# Mutations in a minibinder against an Onchocercidae SAM domain-containing protein

Target, a SAM domain-containing protein from Onchocercidae (possibly one domain of it): MEVNSLTELLSRLKLEKYIEIFENENIDLNLFLELNDADLTEIGIKAFGPRKKMLNVIQQYRTDGTLILCTNDVKPVPSPYIKETGQSESHSHQVTNELMECQQRLAECQQELKQARSLLNEHRSTLNSISEACRHSRKIAYAMLQEIRQANGVSSTLEKDILAVIKNIDNILMRMLELPQQ

Starting binder: NDLADIFDRIMTALMTIIKKSKNIKIRISALKLLKELMDIALKFGGKIDKKKLKKIKKEAEKLVEEFKKEQ

In silico complex, binder last:
Amino acid sequence: MEVNSLTELLSRLKLEKYIEIFENENIDLNLFLELNDADLTEIGIKAFGPRKKMLNVIQQYRTDGTLILCTNDVKPVPSPYIKETGQSESHSHQVTNELMECQQRLAECQQELKQARSLLNEHRSTLNSISEACRHSRKIAYAMLQEIRQANGVSSTLEKDILAVIKNIDNILMRMLELPQQ
Amino acid sequence: NDLADIFDRIMTALMTIIKKSKNIKIRISALKLLKELMDIALKFGGKIDKKKLKKIKKEAEKLVEEFKKEQ
């Protein structure tokens, strides 16, 4: 079964919600196959994913003259490259190479993640040490505040300065809780 | 650097306390706190001027010793 209308093509691509846009612009299948990215954007196809799907179909048609999703009688049973052509050795070799490259990239990414996780653990240990030191400093500052409040003739400026020190130590402690893990 | 700004504000306030407090106990405590916070700031690394911190610490110690002699 061949696809002879834009409505049927968009339905098979699960892009039915864009059918009205093309109908309003009087764009048939032949004209659709001539559109570029700017054209699709101008008529209202602003979502990147649907637009890319349309462009891929258009580009495939320009490359080999086929609409890969042209038939509703095509069962997904045929594997496109393993069962259909005498080129299976060349395509199988190319697919195997691409799989090996993908597997290598995955392994490299996994190793990078493992290394990042190790650095994160070291960072966490350092932050814990700093947090304890900050808590000790806070106790000293609070003791200073209590001493000042017990003394006669205490300047409001001195009390204000000590309160600011305590507040800023608390800011450091809060920042350490919010630091991103690396 | 926001953390460097926070430490600068703390150091400034502590130097003010050391210079203006009439209470020797408070001056000594502020010096101890300054020393501990400088050590913490150095552990964060980065943009804290170690020469400036060392100079501030030395100045603060001198002021505390002068106050002790005046008593």

All structures and mutational effects were computed, and none was measured by experiment.

## Variant 1: L33A

Leu33, in the binder's second helix, packed against target Ser137, Ile140 and Ala141. With L33A, predicted binding went down, and the starting design remained the reference (the best design so far). The variant could not be placed reliably on the target, perhaps because alanine was too short to cover this patch.

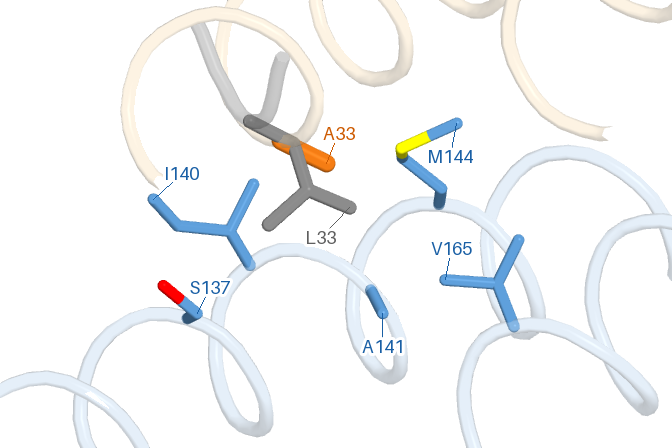
L33A laid onto the earlier design's pose near target Ser137, Ile140 and Ala141, with the old side chain gray, the new one orange and target residues blue. In every panel, a dashed line is a polar contact in that particular model; the description keeps to bonds found in a majority of the models.

## Variant 2: T16N

Thr16, in the binder's first helix, only grazed target Asp161. Carrying T16N, the binder was predicted to bind far better and became the reference. Asn16 also just brushed Asp161, but binder Ile6 now reached target Asn171, and binder Ser21 met target Leu158. The benefit may have come from a change in how the helix sat, since the local contact did not explain it.

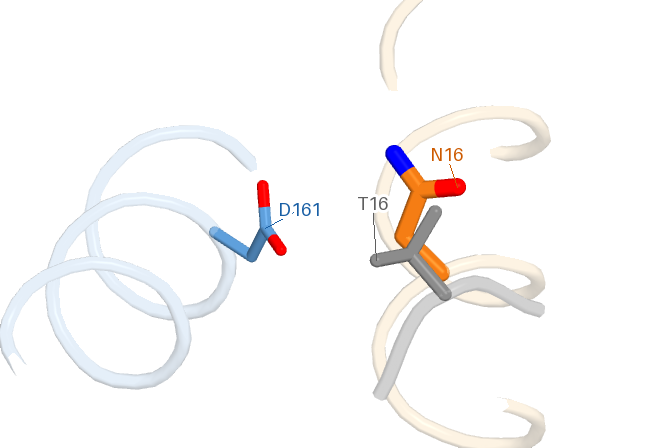
T16N beside target Asp161.

## Variant 3: K43A

Binder Lys43, in the second helix, hydrogen-bonded to target Ser129 and packed against Ile130. For the K43A variant, modelled binding deteriorated sharply, and the mutation was dropped. Alanine still touched Ile130 but could not form the hydrogen bond, and binder Ile6 lost target Asn171. These losses may both have mattered in this sequence.

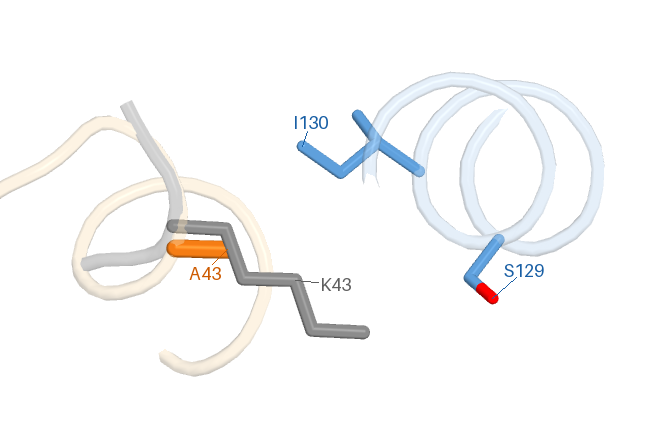
K43A with target Ser129 and Ile130.

## Variant 4: N1S

Asn1, in the binder's N-terminal loop, had no persistent contact with the target. N1S was favorable for predicted binding and was carried forward. Ser1 made no lasting contact either, although binder Arg9 began to pack against target Asn168, so any benefit was probably indirect.

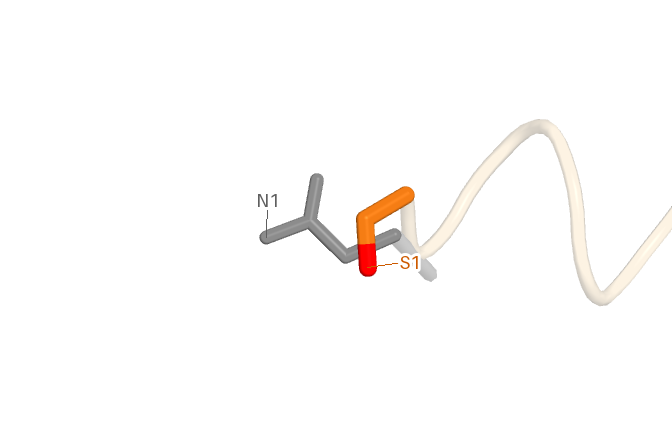
N1S, with no target residue near enough to be drawn.

## Variant 5: I6L

Ile6, in the binder's first helix, lay against target Asn168, Asn171 and Ile172. The calculations marked I6L as probably a much worse binder, and the reference stood. No dependable binding pose emerged. Leucine matches isoleucine in size but branches farther from the backbone, a shape this particular reference may have accommodated poorly.

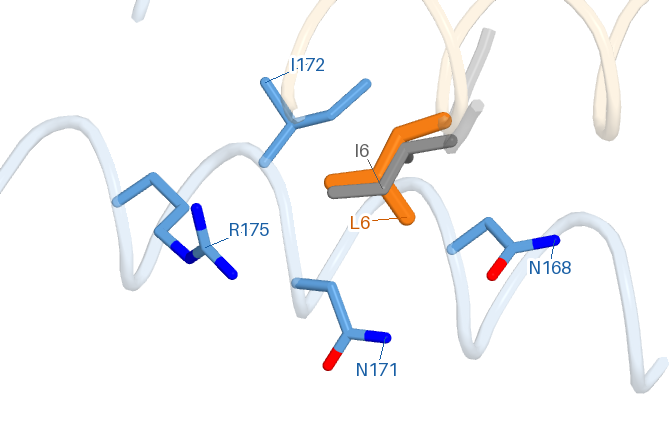
I6L with target Asn168, Asn171, Ile172 and Arg175.

## Variant 6: I10W, L14E and L33T

Binder Ile10 packed against target Asn168 and Ile169, Leu14 against Val165, and Leu33 against Ser137, Ile140 and Ala141. Checked in silico, the combination looked like a large downgrade and was discarded. Its position on the target was uncertain. A bulky ring, a charge and a hydroxyl had entered largely nonpolar packing, and any of them could have been responsible.

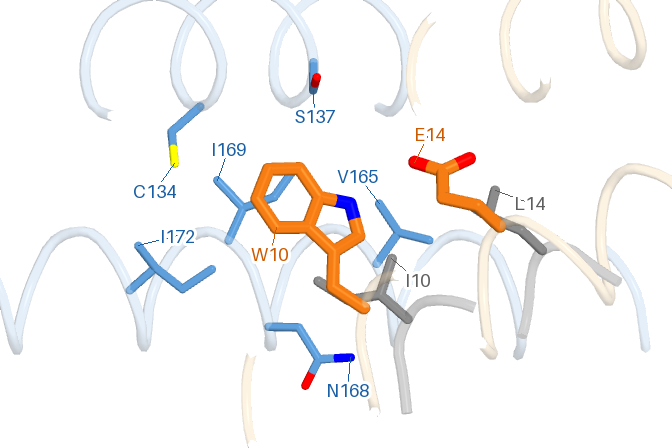
I10W and L14E near target Val165, Asn168, Ile169 and Ile172.

## Variant 7: R9N

Arg9, in the binder's first helix, rested on target Asn168. With R9N, computed binding went down, leaving the reference unchanged. Asn9 scarcely reached Asn168, suggesting that arginine's length helped in this background.

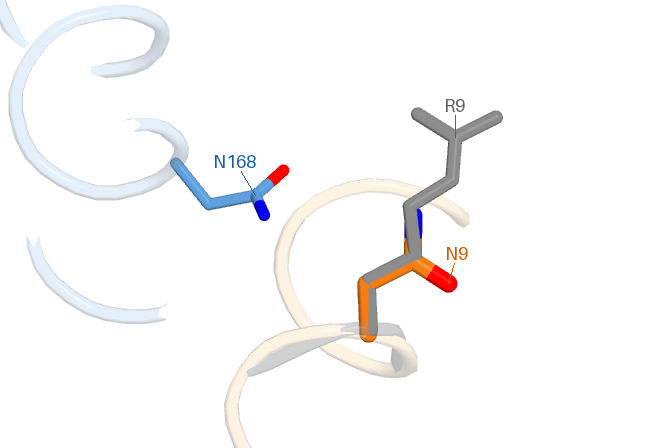
R9N beside target Asn168.

## Variant 8: I40S

Ile40, in the binder's second helix, packed against target Ala133 and Cys134. Carrying I40S, the binder was predicted to bind about as well as the reference, which was retained. Ser40 touched target Ile130 instead. Target Ile172 gained binder Leu3 and lost Phe44, while the salt bridge from binder Asp2 to target Arg175 disappeared. The interface apparently could rearrange around a small residue here.

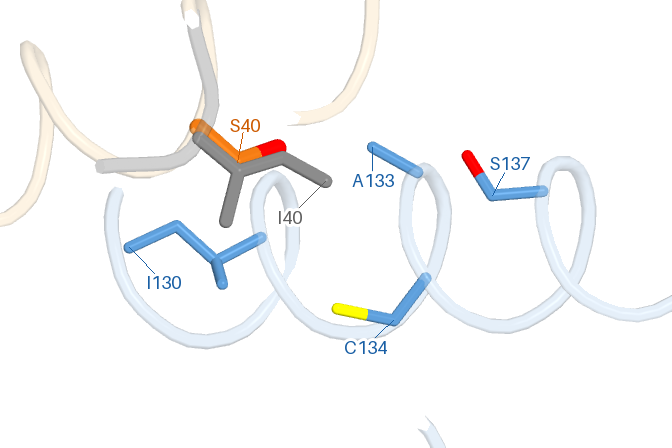
I40S with target Ile130, Ala133, Cys134 and Ser137.

## Variant 9: F7W

Phe7, in the binder's first helix, contacted target Ile172. For the F7W variant, predicted binding deteriorated greatly, and the mutation was not kept. The model found no convincing arrangement of the complex, possibly because the larger indole ring did not fit.

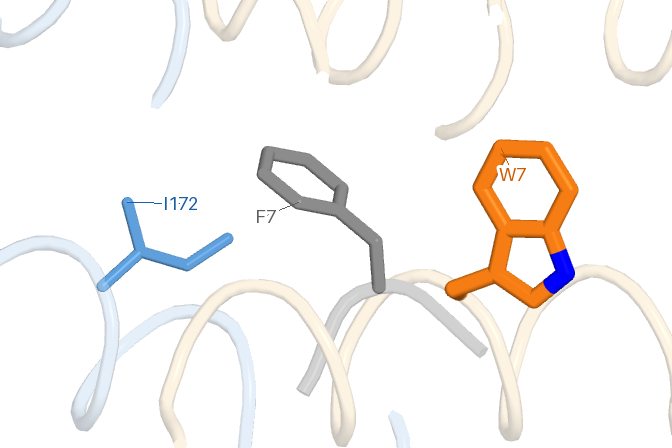
F7W laid onto the earlier design's pose beside target Ile172.

## Variant 10: D2V, F7M and K20S

Binder Asp2 formed a salt bridge with target Arg175, Phe7 packed against Ile172, and Lys20 against Thr157. Together, the mutations were strongly unfavorable for modelled binding and were set aside. Val2 packed against Arg175 without pairing charges, Met7 kept Ile172, and Ser20 had no stable partner. Binder Arg9 and Ala13 also lost target Asn168 and Asp161, respectively. Weaker packing along the first helix was a plausible cause, but no single mutation could be blamed.

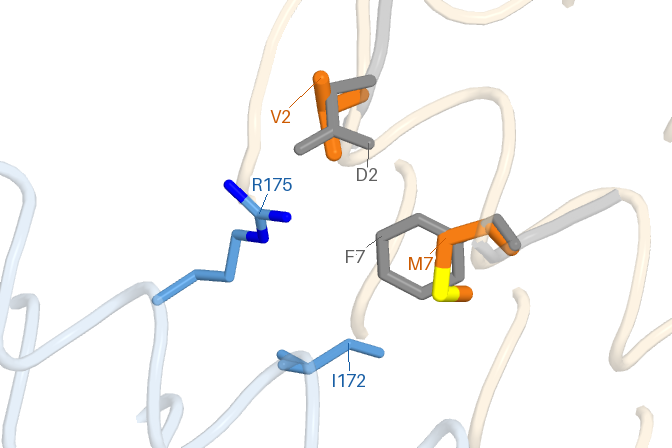
D2V and F7M with target Ile172 and Arg175.

## Variant 11: I6A

In the reference, binder Ile6 still spanned target Asn168, Asn171 and Ile172. I6A was assessed as probably a far worse binder and was dropped. Ala6 retained only Ile172, and new packing of binder Leu3 on target Ile172 and Ile10 on Val165 did not compensate. The site appeared to need a larger side chain to reach the asparagines.

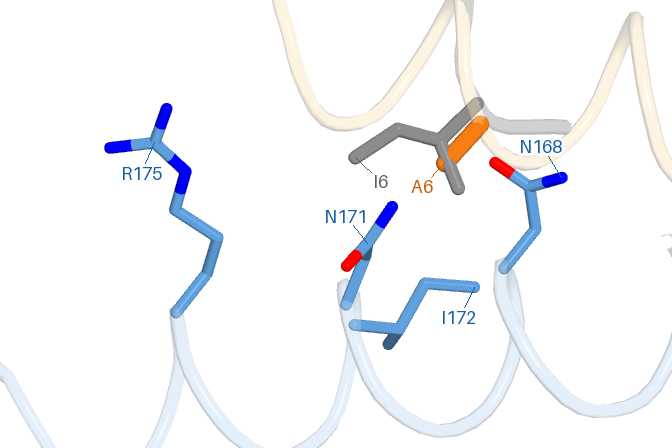
I6A with target Asn168, Asn171, Ile172 and Arg175.

## Variant 12: D2S, L33V and L37M

Binder Asp2 paired with target Arg175; in the second helix, Leu33 covered target Ser137, Ile140 and Ala141, and Leu37 touched Ile169. Checked in silico, this set looked like an upgrade and became the reference.

Ser2 hardly touched Arg175, which instead hydrogen-bonded to the backbone of binder Ser1. Val33 kept Ser137 and Ile140, while Met37 reached target Cys134 as well as Ile169. Binder Glu36 gained packing on target Ala133 and His136, whereas binder Ile17 lost target Met144 and Phe44 lost Ile172. Flexible methionine next to a smaller valine may have seated the helix better, although the individual contributions were not separated.

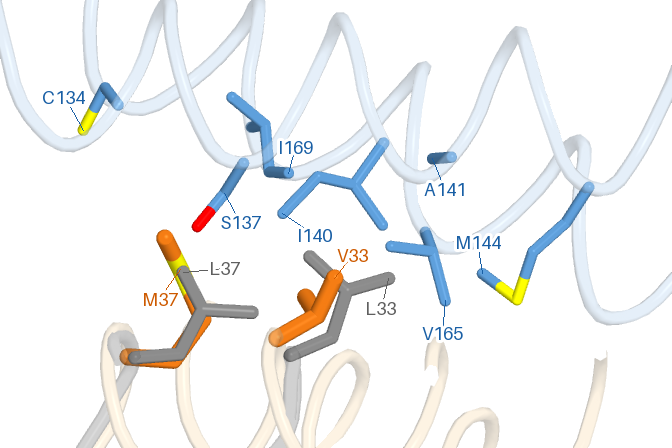
L33V and L37M near target Cys134, Ser137, Ile140 and Ile169.

## Variant 13: L14I, S29A and I40Y

Binder Leu14 packed against target Val165, Ser29 against Met144, and Ile40 against Ile130, Ala133 and Cys134. With these mutations, predicted binding went down steeply, and none was retained. Ile14 made only marginal contact with Val165, Ala29 kept Met144, and Tyr40 kept only Ile130. Binder Met37 lost target Ile169, and Lys43 lost Ser129 and Ile130. Tyrosine may have pushed the second helix away, but its effect was not isolated.

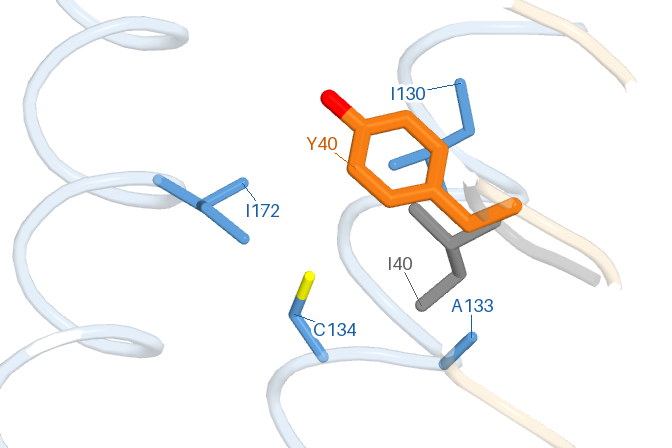
I40Y with target Ile130, Ala133, Cys134 and Ile172.

## Variant 14: R9N, M11F and K43A

Binder Arg9 now hydrogen-bonded to target Asn168, Met11 had no regular target partner, and Lys43 engaged Ser129 and Ile130. Carrying all three mutations, the binder was expected to bind much like the reference, which stayed in place. Both hydrogen bonds were lost, and Phe11 made no stable contact. Binder Phe44 regained target Ile172, while Ile40 lost Ile130. R9N and K43A had each been unfavorable earlier, so the changed background or M11F may have offset their cost.

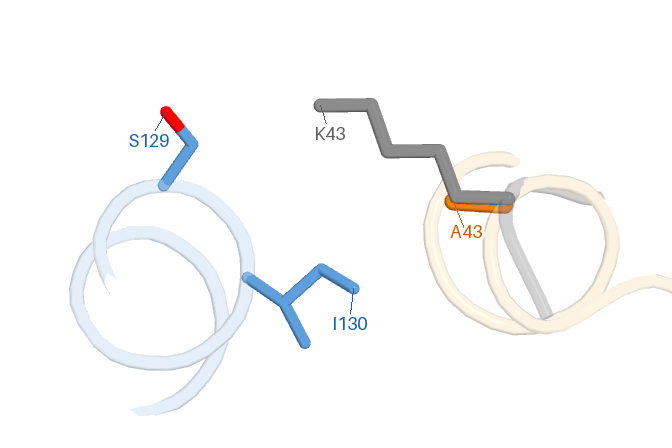
K43A beside target Ser129 and Ile130.

## Variant 15: I6L

Binder Ile6 by now touched target Arg175 in addition to Asn168, Asn171 and Ile172. For this I6L variant, predicted binding persisted essentially unchanged, and the reference was kept. Leu6 preserved all but the Arg175 contact, and binder Lys43 lost its hydrogen bond to target Ser129. The contrast with variant 5 suggested that tolerance of leucine depended on the mutations adopted since.

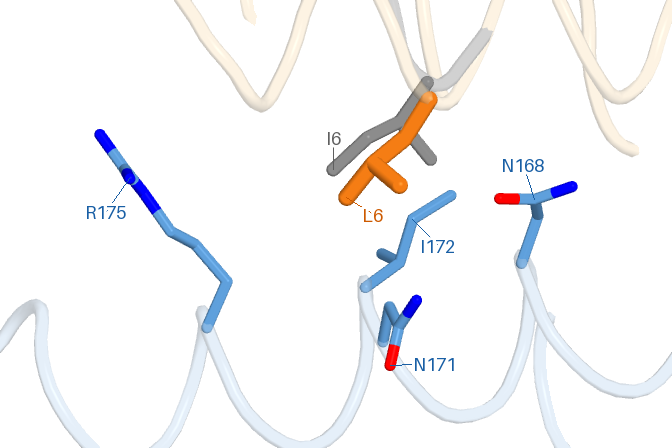
I6L among target Asn168, Asn171, Ile172 and Arg175.

## Final design and target preferences

The best design was variant 12, carrying N1S, D2S, T16N, L33V and L37M. It was predicted to bind far better than the starting design, with a confidently modelled interface.

Final binder: SSLADIFDRIMTALMNIIKKSKNIKIRISALKVLKEMMDIALKFGGKIDKKKLKKIKKEAEKLVEEFKKEQ

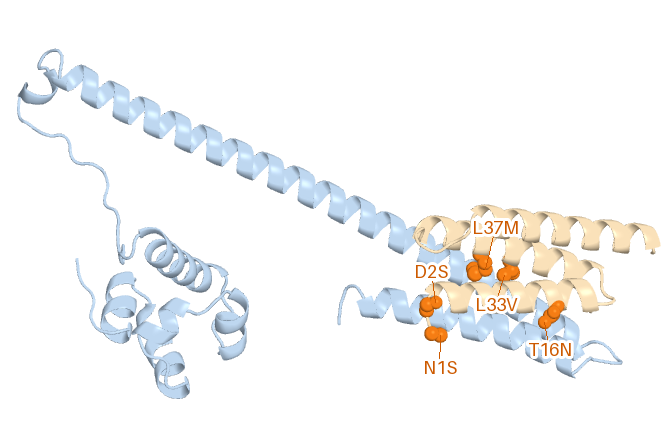
The whole final complex, with the target pale blue, the binder pale orange and side chains that differ from the start as orange spheres.

The predictions favored mostly medium-sized nonpolar side chains along two binder helices. In the first, Ile6, Phe7, Ile10, Leu14 and Ile17 covered the target from Leu158 to Arg175. In the second, Ile26, Val33, Met37 and Ile40 covered the stretch from Ile130 to Ile148, with Met37 also reaching Ile169. Position 6 was best served by isoleucine, with leucine tolerated in only one background, while position 40 accepted serine.

Around this packing, the favored design paired binder Lys20 with target Asp161 and Lys25 with Glu147, and hydrogen-bonded Glu36 to His136 and Ser137, although these pairings were not tested individually. Long polar residues at binder positions 9 and 43 helped in some backgrounds, and a salt bridge to target Arg175 was dispensable. Asn16 and Ser1 were favored, apparently for indirect reasons.

The predictions argued against alanine at binder positions 6 and 33 and tryptophan at 7. Less certainly, because they appeared only in combinations, they also disfavored large aromatics at 10 and 40 and a charge at 14.